The most distinctive residue of this site was a serine in an Asp-Ser-Leu motif, where acyl carrier proteins typically carry their phosphopantetheine arm. The target was a putative acyl carrier protein from Corynebacterium, and the binder was a nanobody. All structures and binding outcomes here came from computer prediction, not from measurement.

Target sequence: MELSQRLDLGKLGLDATTSDEPAPLEGDTMAQLAGLLVQVGAVEDADEISGTDTLDSLGVDSLTRIELAVRVEEQFGVQIDEGLWNSWATLSDAAAHLDQNSSP

Starting nanobody: QVQLVESGGGLAQAGGSLRLSCAASGRIDDDYIMAWFRQPPGKEREFVAAGVSSSTFPYYADSVKGRFTISRDNAKNTVYLQMNSLKPEDTAVYYCAARERSKGPYRSQLQYWGQGTQVTVSS

The two are predicted to dock like this:
């Protein structure tokens, strides 16, 4: 398979050939969320994600949701409680909140 | 290498309570996902509850929300499952499980499992 395709797979964290350490996530908030969803195995490709998706529509199981929440906290420098997590109906809701509340 | 030992199972009446304990023999720290699973008679093992002590809220299966609570006592290196308002369908072998988080690609497999403790809820 071509590791040098149209995208630098190292930038998206899609290539796990040499390390368990993920590549830094790049792009706007939605792109970073899509990268986290790839990291946790919810989708194979960030291009499968739209702002109207929900964790239910993506088939994300309970353990994966916990890991995703922790990675979101780490990536964006925020704290997530159950109320906040449940208030995000779609990925767009999450991205909007994260844009307003991220620590640099 | 972490060893997990469950205790606190037994017989309860419907509407009653039990508290399960999961003692860890190795050091577990804030980067461990701790989970409870159960296997009802004749069914596949199913998720009950999980949490990471360092940052996020615990997560529960819909069938147990509001009735079960996962908690952790760092001083005793022990995780608990408080089970209230028990129902006959809660009858199962309950397993404690754990995974050390890594920063790399997520693997849903839990690394350590206890031997299980039987919970039986009579109607």
């Amino acid at each position: 398979m071509e590791l040098s395709q149209r995208l630098d797979l190292g930038k998206l964290g899609l290539d796990a050939t040499t390390s368990d350490e993920p590549a830094p996530l790049e792009g706007d908030t939605m792109a970073q969320l899509a990268g986290l969803l790839v990291q946790v195995g919810a989708v194979e490709d960030a291009d499968e994600i739209s702002g109207t998706d929900t964790l239910d529509s993506l088939g994300v199981d309970s353990l994966t949701r916990i890991e995703l929440a922790v990675r979101v906290e780490e990536q964006f420098g925020v704290q997530i409680d159950e109320g906040l997590w449940n208030s995000w109906a779609t990925l767009s809701d999450a991205a909007a909140h994260l844009d307003q509340n991220s620590s640099p | 290498q972490v060893q997990l030992v469950e205790s606190g199972g037994g017989l309860a009446q419907a509407g009653g309570s039990l508290r399960l304990s999961c003692a860890a023999s190795g050091r577990i720290d804030d980067d461990y996902i701790m989970a409870w699973f159960r296997q009802p008679p004749g069914k596949e093992r199913e998720f009950v509850a999980a949490g990471v002590s360092s940052s996020t809220f615990p997560y529960y299966a819909d069938s147990v929300k509001g009735r079960f609570t996962i908690s952790r006592d760092n001083a005793k290196n022990t995780v608990y499952l408080q089970m209230n308002s028990l129902k006959p369908e809660d009858t199962a072998v309950y397993y404690c499980a754990a995974r050390e988080r890594s920063k790399g690609p997520y693997r849903s497999q839990l690394q350590y499992w206890g031997q299980g403790t039987q919970v039986t809820v009579s109607s």

Numbering runs sequentially along each chain, without an antibody scheme. The target's motif serine, Ser62, began a helical stretch running to Glu74, which the nanobody met mainly with its CDR2 and CDR3 loops. Each design was made from, and compared with, the best so far, called the template.

## Design 1: T56V

The binder's Thr56, in CDR2, rested against the target's Ala69, Val70 and Glu73. The predicted call for T56V was that binding stayed flat. Valine kept Ala69 and Val70 but lost Glu73, while the binder's Phe57 reached the target's Ile80. Similar size probably made this an even trade.

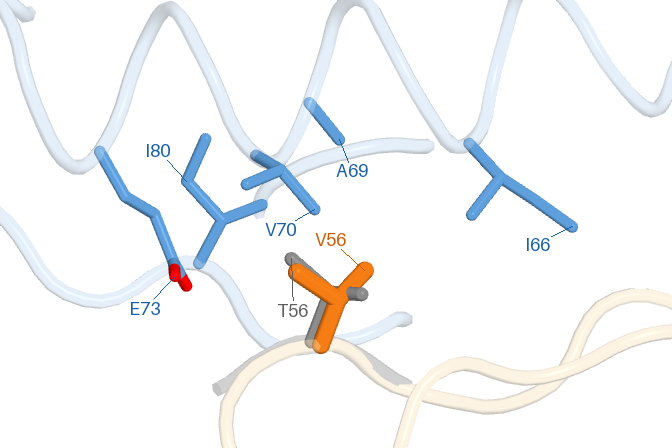
T56V near the target's Ala69, Val70 and Glu73, with the old side chain gray, the new one orange and target residues blue. Here and below, any dashes link polar atoms that lie close in one sampled model; the text follows the consensus of the predictions, so the two can differ.

## Design 2: G51A and G104T

The binder's Gly51 grazed the target's Ile66, and Gly104, in CDR3, made a backbone hydrogen bond to the target's Arg71. According to the prediction, the pair held the target no better or worse. Ala51 had no lasting contact, and Thr104 only brushed the target's Gln39. The pose shifted, and new packing on the target's Ser62 and Ile66 may have offset the losses.

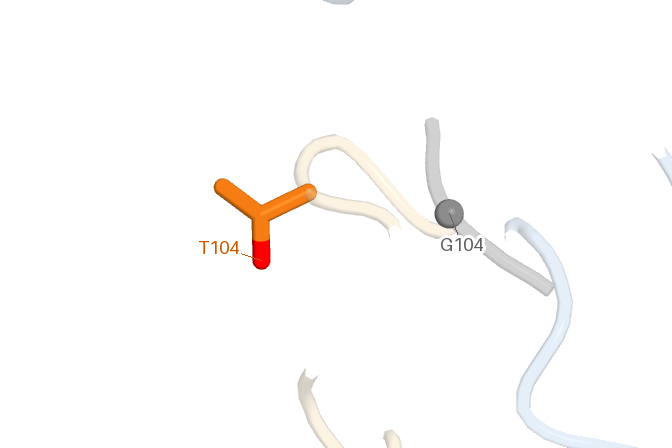
G104T, with the old binder laid onto the new pose.

## Design 3: K103A

The binder's Lys103, in CDR3, lightly touched the target's Asp20, Pro22 and Arg71. The binding outlook for K103A was likely negative. The complex could not be placed with confidence, leaving no contacts to explain why.

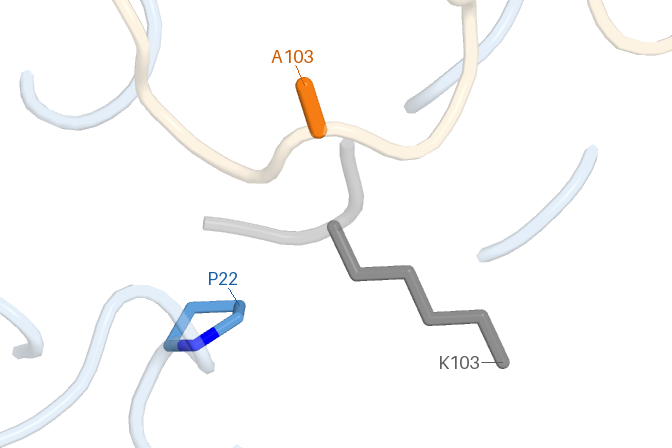
K103A laid onto the earlier design's pose, near the target's Pro22.

## Design 4: K103G

The same lightly engaged lysine became glycine. The model indicated essentially unaltered binding. Gly103 brushed the same target residues, and a shifted pose brought the binder's Ile33 and Phe47 onto the target's Ile66. The lysine side chain therefore seemed dispensable, and its absence alone could not explain the alanine result.

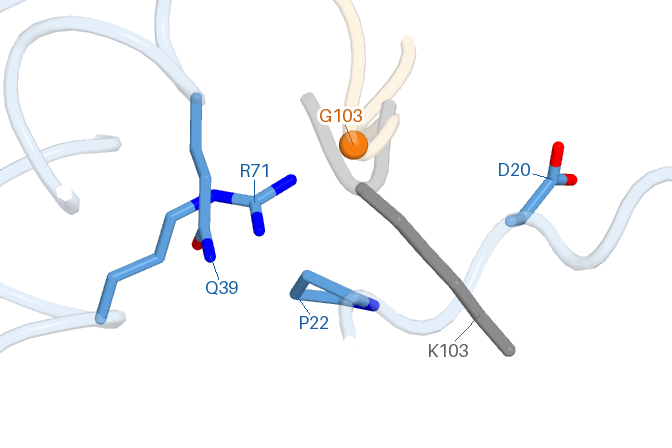
K103G near the target's Asp20, Pro22, Gln39 and Arg71, with the old binder laid onto the new pose.

## Design 5: P58R

The binder's Pro58, in CDR2, had no regular contact with the target. Predicted binding after P58R was far stronger, and this became the template. Arg58 made no lasting contact either, but the binder's Ile33 and Phe57 now packed on the target's Ile66, and Val52 on its Val70. Removing proline's backbone constraint may have let CDR2 settle against these hydrophobic residues. A positive charge might also suit this acidic target.

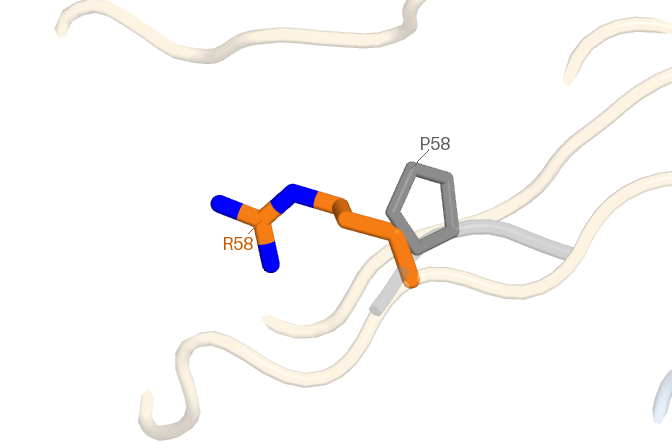
Close-up of P58R, with no target residue near enough to draw.

## Design 6: T56V

In the new template, the binder's Thr56 had no consistent partner. The modelled call for T56V was no real change in binding. Valine packed on the target's Gln79 and Asp81, but the binder's Ser55 left the target's Val70 and Phe57 left its Asp81. Gains and losses apparently cancelled.

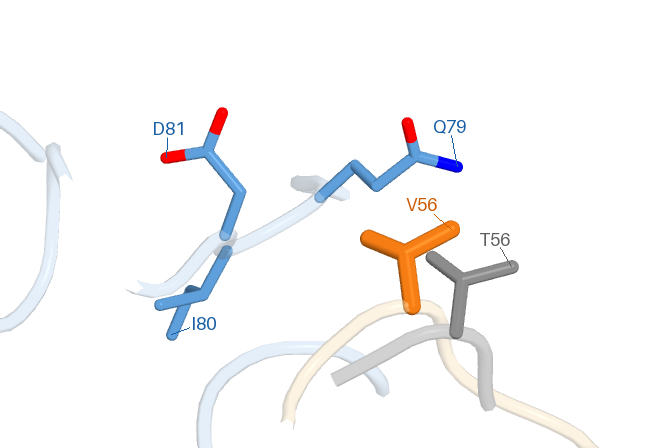
T56V beside the target's Gln79, Ile80 and Asp81.

## Design 7: K103Y and S108H

The binder's Lys103 skimmed the target's Asp20 to Pro22 loop and Arg71, while Ser108, also in CDR3, skimmed its Asp61, Leu63 and Thr64. The prediction made this pair worse at holding the target. Tyr103 packed on Arg71 and formed a backbone hydrogen bond with the target's Gln39, whereas His108 found no partner. Packing on the target's Val40 and Val70 was lost, suggesting that one or both rings displaced their neighbours.

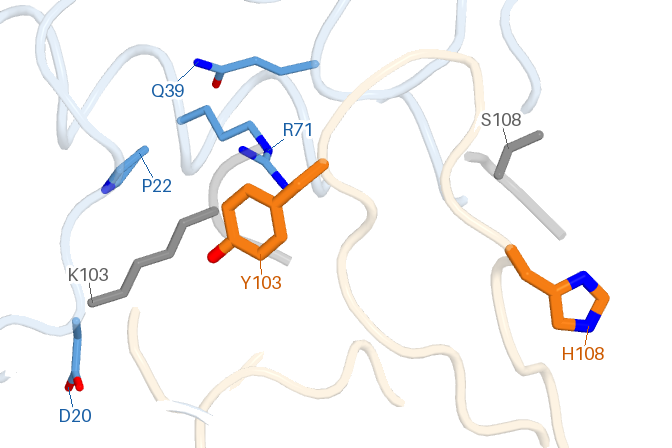
K103Y and S108H, with the old binder laid onto the new pose and the target's Asp20, Pro22, Gln39 and Arg71 drawn.

## Design 8: Y59S and R101K

The binder's Tyr59, in CDR2, lay against the target's Ser62, Arg65 and Trp85 and hydrogen-bonded to Arg65. Arg101, in CDR3, formed salt bridges with the target's Glu67 and Glu74 and packed on Val70, despite the like-charged Arg71 nearby. The computed binding outlook was unfavorable. Ser59 packed only on the target's Ile66, and Lys101 kept Val70 and Glu74 but lost Glu67. Either loss could be responsible: serine has no ring, and lysine spans separate carboxylates less readily than arginine does.

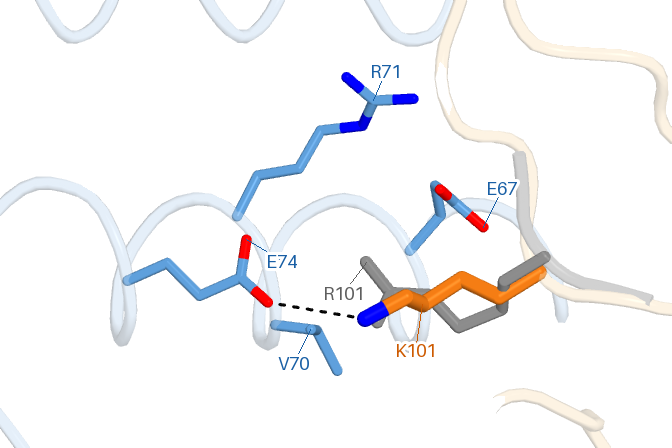
R101K among the target's Glu67, Val70, Arg71 and Glu74.

## Design 9: T56V and L110V

The binder's Thr56 still lacked a partner, and Leu110, in CDR3, packed on the target's Leu63. The model indicated improved binding, so both substitutions entered the template. Val56 met the target's Gln79 and Asp81, Val110 only grazed Leu63, and the binder's Ser108 gained a hydrogen bond to the target's Asp61. Since T56V alone had been neutral, the shorter side chain at 110 may have let CDR3 reseat, although it was never tested without Val56.

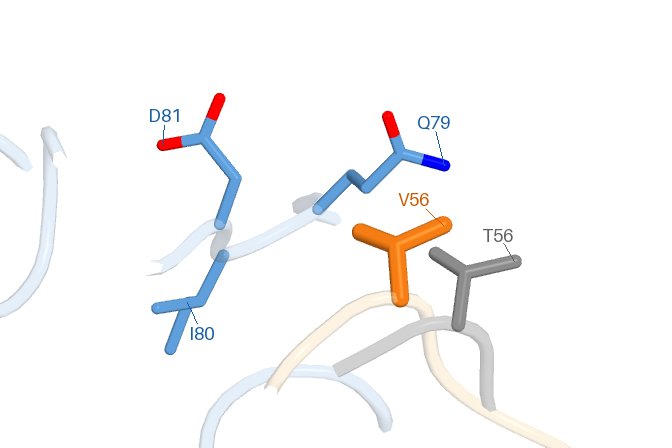
T56V near the target's Gln79, Ile80 and Asp81.

## Design 10: S53A and Q109Y

Neither the binder's Ser53, in CDR2, nor its Gln109, in CDR3, regularly touched the target. Binding after these substitutions was predicted to be stronger, and both were carried forward. Ala53 remained out of contact, while Tyr109 packed on the target's Asp15. The binder's Tyr106 lost a hydrogen bond to the target's Leu63 backbone. The new ring plausibly widened the interface, but neither substitution was tested alone.

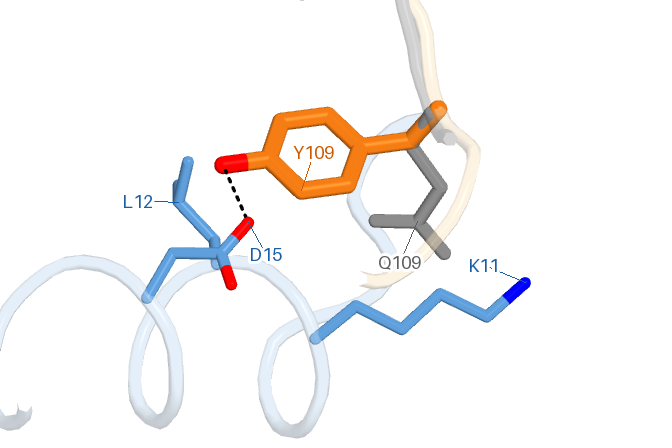
Q109Y near the target's Lys11, Leu12 and Asp15, with the old binder laid onto the new pose.

## Design 11: R58Y and S102W

The binder's Arg58 now brushed the target's Ile66 and Glu82, and Ser102, in CDR3, hydrogen-bonded through its backbone to the target's Arg71. The predicted call was that binding fell sharply. Tyr58 still brushed Glu82 and Trp102 kept the hydrogen bond, though the binder's Ile33 left the target's Glu67. These small changes hardly explained the fall. Lost positive charge or added bulk may have contributed.

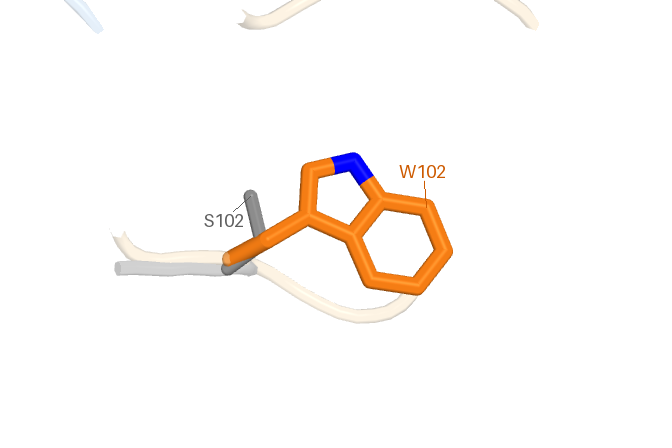
S102W, with the old binder laid onto the new pose.

## Design 12: S108V

The binder's Ser108 hydrogen-bonded to the target's Asp61. According to the prediction, S108V weakened the hold on the target. Valine, lacking a hydroxyl, made no lasting contact. Although the binder's Tyr109 gained packing, Gly104 lost its hydrogen bond to the target's Arg71, and Tyr106 let go of the target's Gln39 and Val40. A small polar residue here probably helped position much of CDR3.

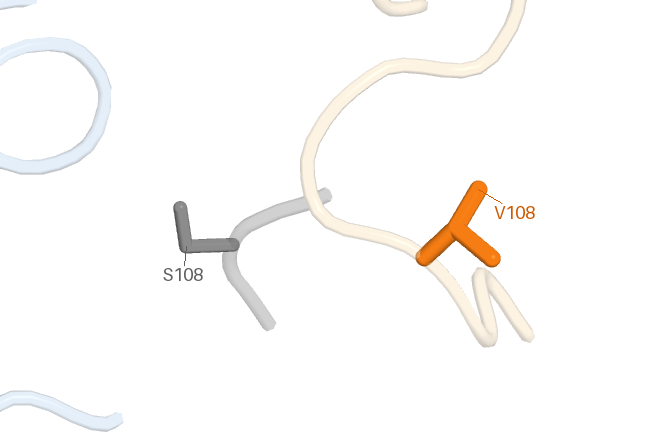
S108V, with the old binder laid onto the new pose.

## Design 13: V56I and Y59F

The binder's Val56 lay on the target's Gln79 and Asp81, while Tyr59 packed on the target's Ser62, Arg65 and Ile66 and hydrogen-bonded to Arg65. The binding outlook was likely neutral. Ile56 added the target's Ile80, and Phe59 kept Ser62 and Arg65 but lost Ile66 and the hydrogen bond. The ring seemed to matter more than the hydroxyl, unless isoleucine masked a loss.

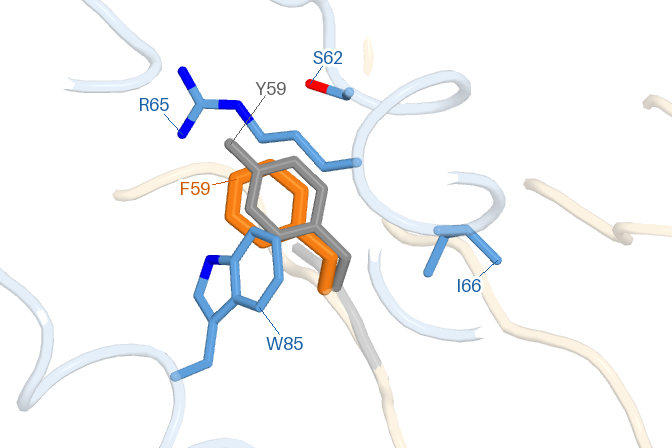
Y59F with the target's Ser62, Arg65, Ile66 and Trp85.

## Design 14: R99G and Y106R

In CDR3, the binder's Arg99 had no regular target contact. Tyr106 packed on the target's Val40, Thr64 and Glu67 and shared a backbone hydrogen bond with its Gln39. The model indicated severely impaired binding. Gly99 remained out of contact, Arg106 merely skimmed Gln39 and Val40, and the binder's Ser108 lost the target's Asp61. Flexible arginine probably could not replace the ring's packing, though glycine may also have loosened the loop.

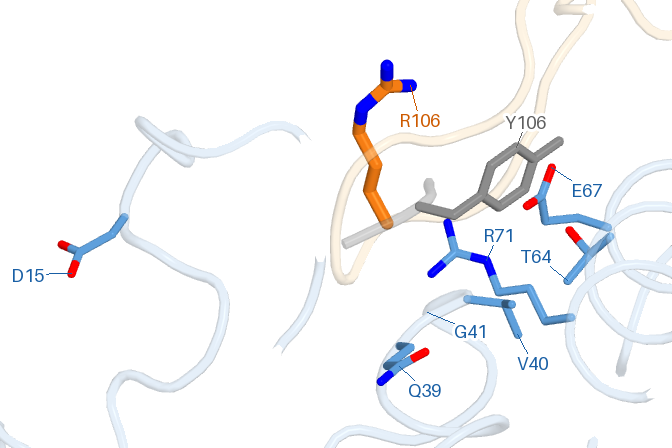
Y106R near the target's Gln39, Val40, Thr64 and Glu67.

## Design 15: S55P and R101M

The binder's Ser55, in CDR2, hydrogen-bonded to the target's Glu73, and Arg101 bridged the target's Glu67 and Glu74. Expected binding after these substitutions was far weaker. No reliable pose emerged, so any explanation rests on chemistry: proline cannot donate a hydrogen bond, and methionine cannot form salt bridges.

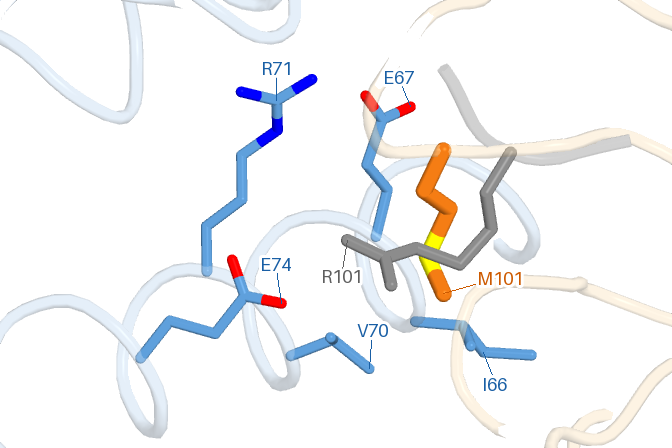
R101M near the target's Glu67, Val70, Arg71 and Glu74.

## Design 16: S102D

The binder's Ser102 used its backbone to hydrogen-bond with the target's Arg71. The computed call for S102D was that binding held level. Aspartate kept that bond, as tryptophan had, and the binder's Gly104 added a backbone hydrogen bond to the target's Asp20. The Arg71 contact apparently depended little on the side chain.

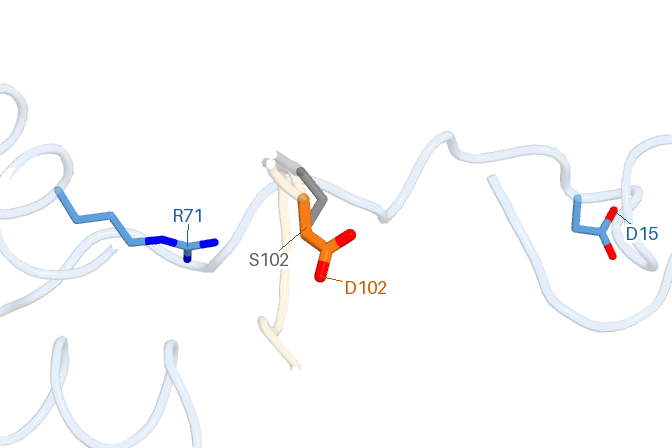
S102D with the target's Asp15 and Arg71.

## Design 17: V56S and G104L

The binder's Val56 packed on the target's Gln79 and Asp81, and the Gly104 backbone bonded to the target's Arg71. The pair was predicted to hold the target less well. Ser56 only grazed the target's Ile80. Leu104 packed on the target's Pro22 and Gln39, but the Arg71 bond vanished, as did the binder's Tyr106 bond to Gln39. Leucine may have crowded the loop, although reduced packing at 56 could share the blame.

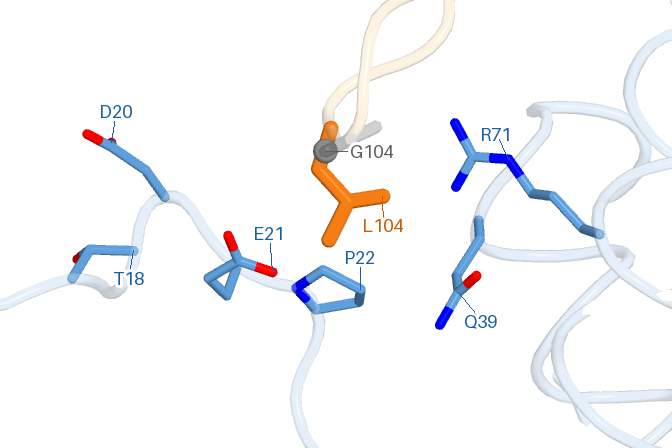
G104L among the target's Asp20, Pro22, Gln39 and Arg71.

## Design 18: V56K and Y106R

The binder's Val56 sat on the target's Gln79 and Asp81, and Tyr106 engaged its Gln39, Val40, Thr64 and Glu67. The modelled binding outlook was strongly negative. The pose shifted, Lys56 just reached Gln79, and Arg106 had no lasting contact. Both designs containing Y106R had fared very poorly, which implicated the lost tyrosine without isolating it.

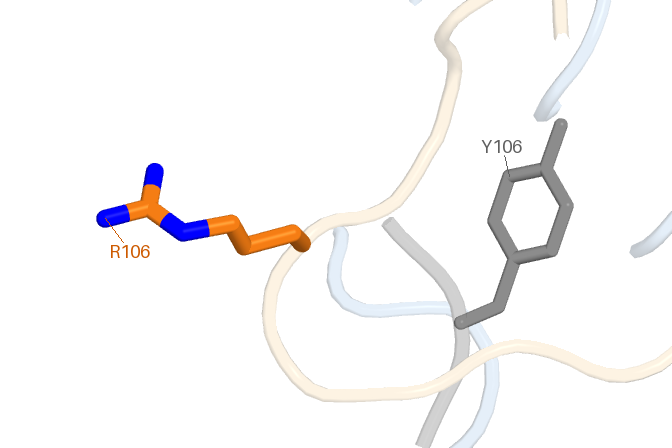
Y106R, with the old binder laid onto the new pose.

## Design 19: G104R

The binder's Gly104, with its backbone bond to the target's Arg71, was now changed alone. The model indicated impaired binding. Arg104 only brushed Arg71, and packing on the target's Leu63, Glu67 and Glu82 was lost elsewhere. Threonine had also lost the bond in a neutral design, so the likelier problem was a long side chain, here compounded by like charge.

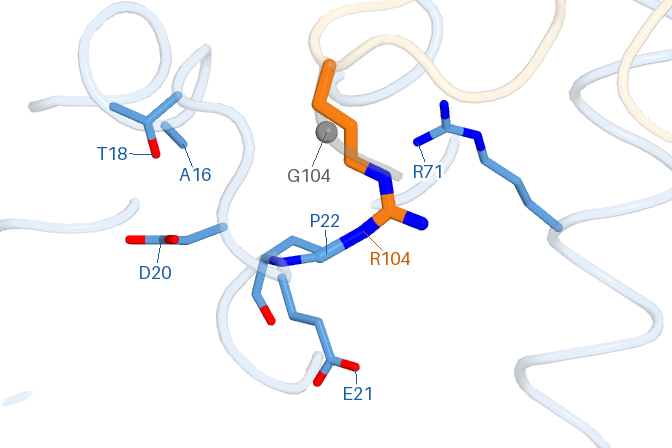
G104R near the target's Asp20, Glu21, Pro22 and Arg71.

## The overall best design

Design 10 was the best, carrying S53A, T56V, P58R, Q109Y and L110V. It was predicted to bind far better than the starting nanobody, with moderate confidence in its interface.

Final nanobody: QVQLVESGGGLAQAGGSLRLSCAASGRIDDDYIMAWFRQPPGKEREFVAAGVASSVFRYYADSVKGRFTISRDNAKNTVYLQMNSLKPEDTAVYYCAARERSKGPYRSYVQYWGQGTQVTVSS

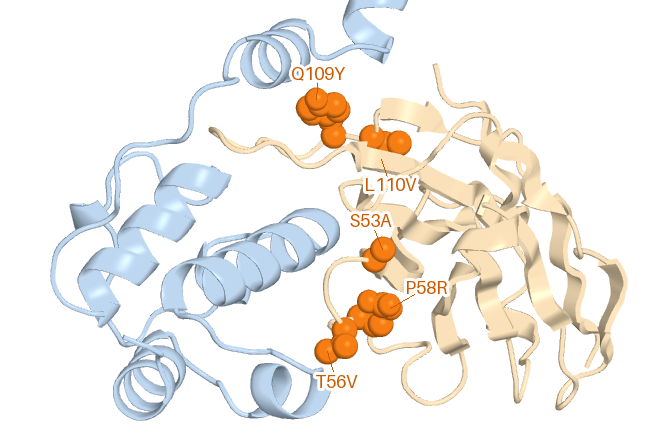
The final complex, with the target pale blue, the binder pale orange and side chains that differ from the start as orange spheres.

## What this target wanted

The predictions favored hydrophobic cover for the target's Ile66, supplied by the binder's Ile33, Ala50, Val52 and Phe57, with Phe57 also reaching the target's Ile80 and Trp85. They favored an aromatic ring at binder position 59, against the target's Ser62 and Arg65, and tyrosine at 106, against its Val40, Thr64 and Glu67.

The acidic target residues were best met by the binder's Arg101 between Glu67 and Glu74, Ser55 at Glu73 and Ser108 at Asp61. The target's Arg71 was held by backbone at binder positions 102 and 104. The best design also had valine at 56 and 110 and tyrosine at 109, all introduced in pairs.

The clearest single predicted gain came from replacing the binder's Pro58 with arginine, apparently through its neighbours. The predictions argued against long side chains at 104, valine at 108 and alanine at 103, and, from paired substitutions only, against giving up Arg101 or Tyr106 or combining aromatic residues at 58 and 102.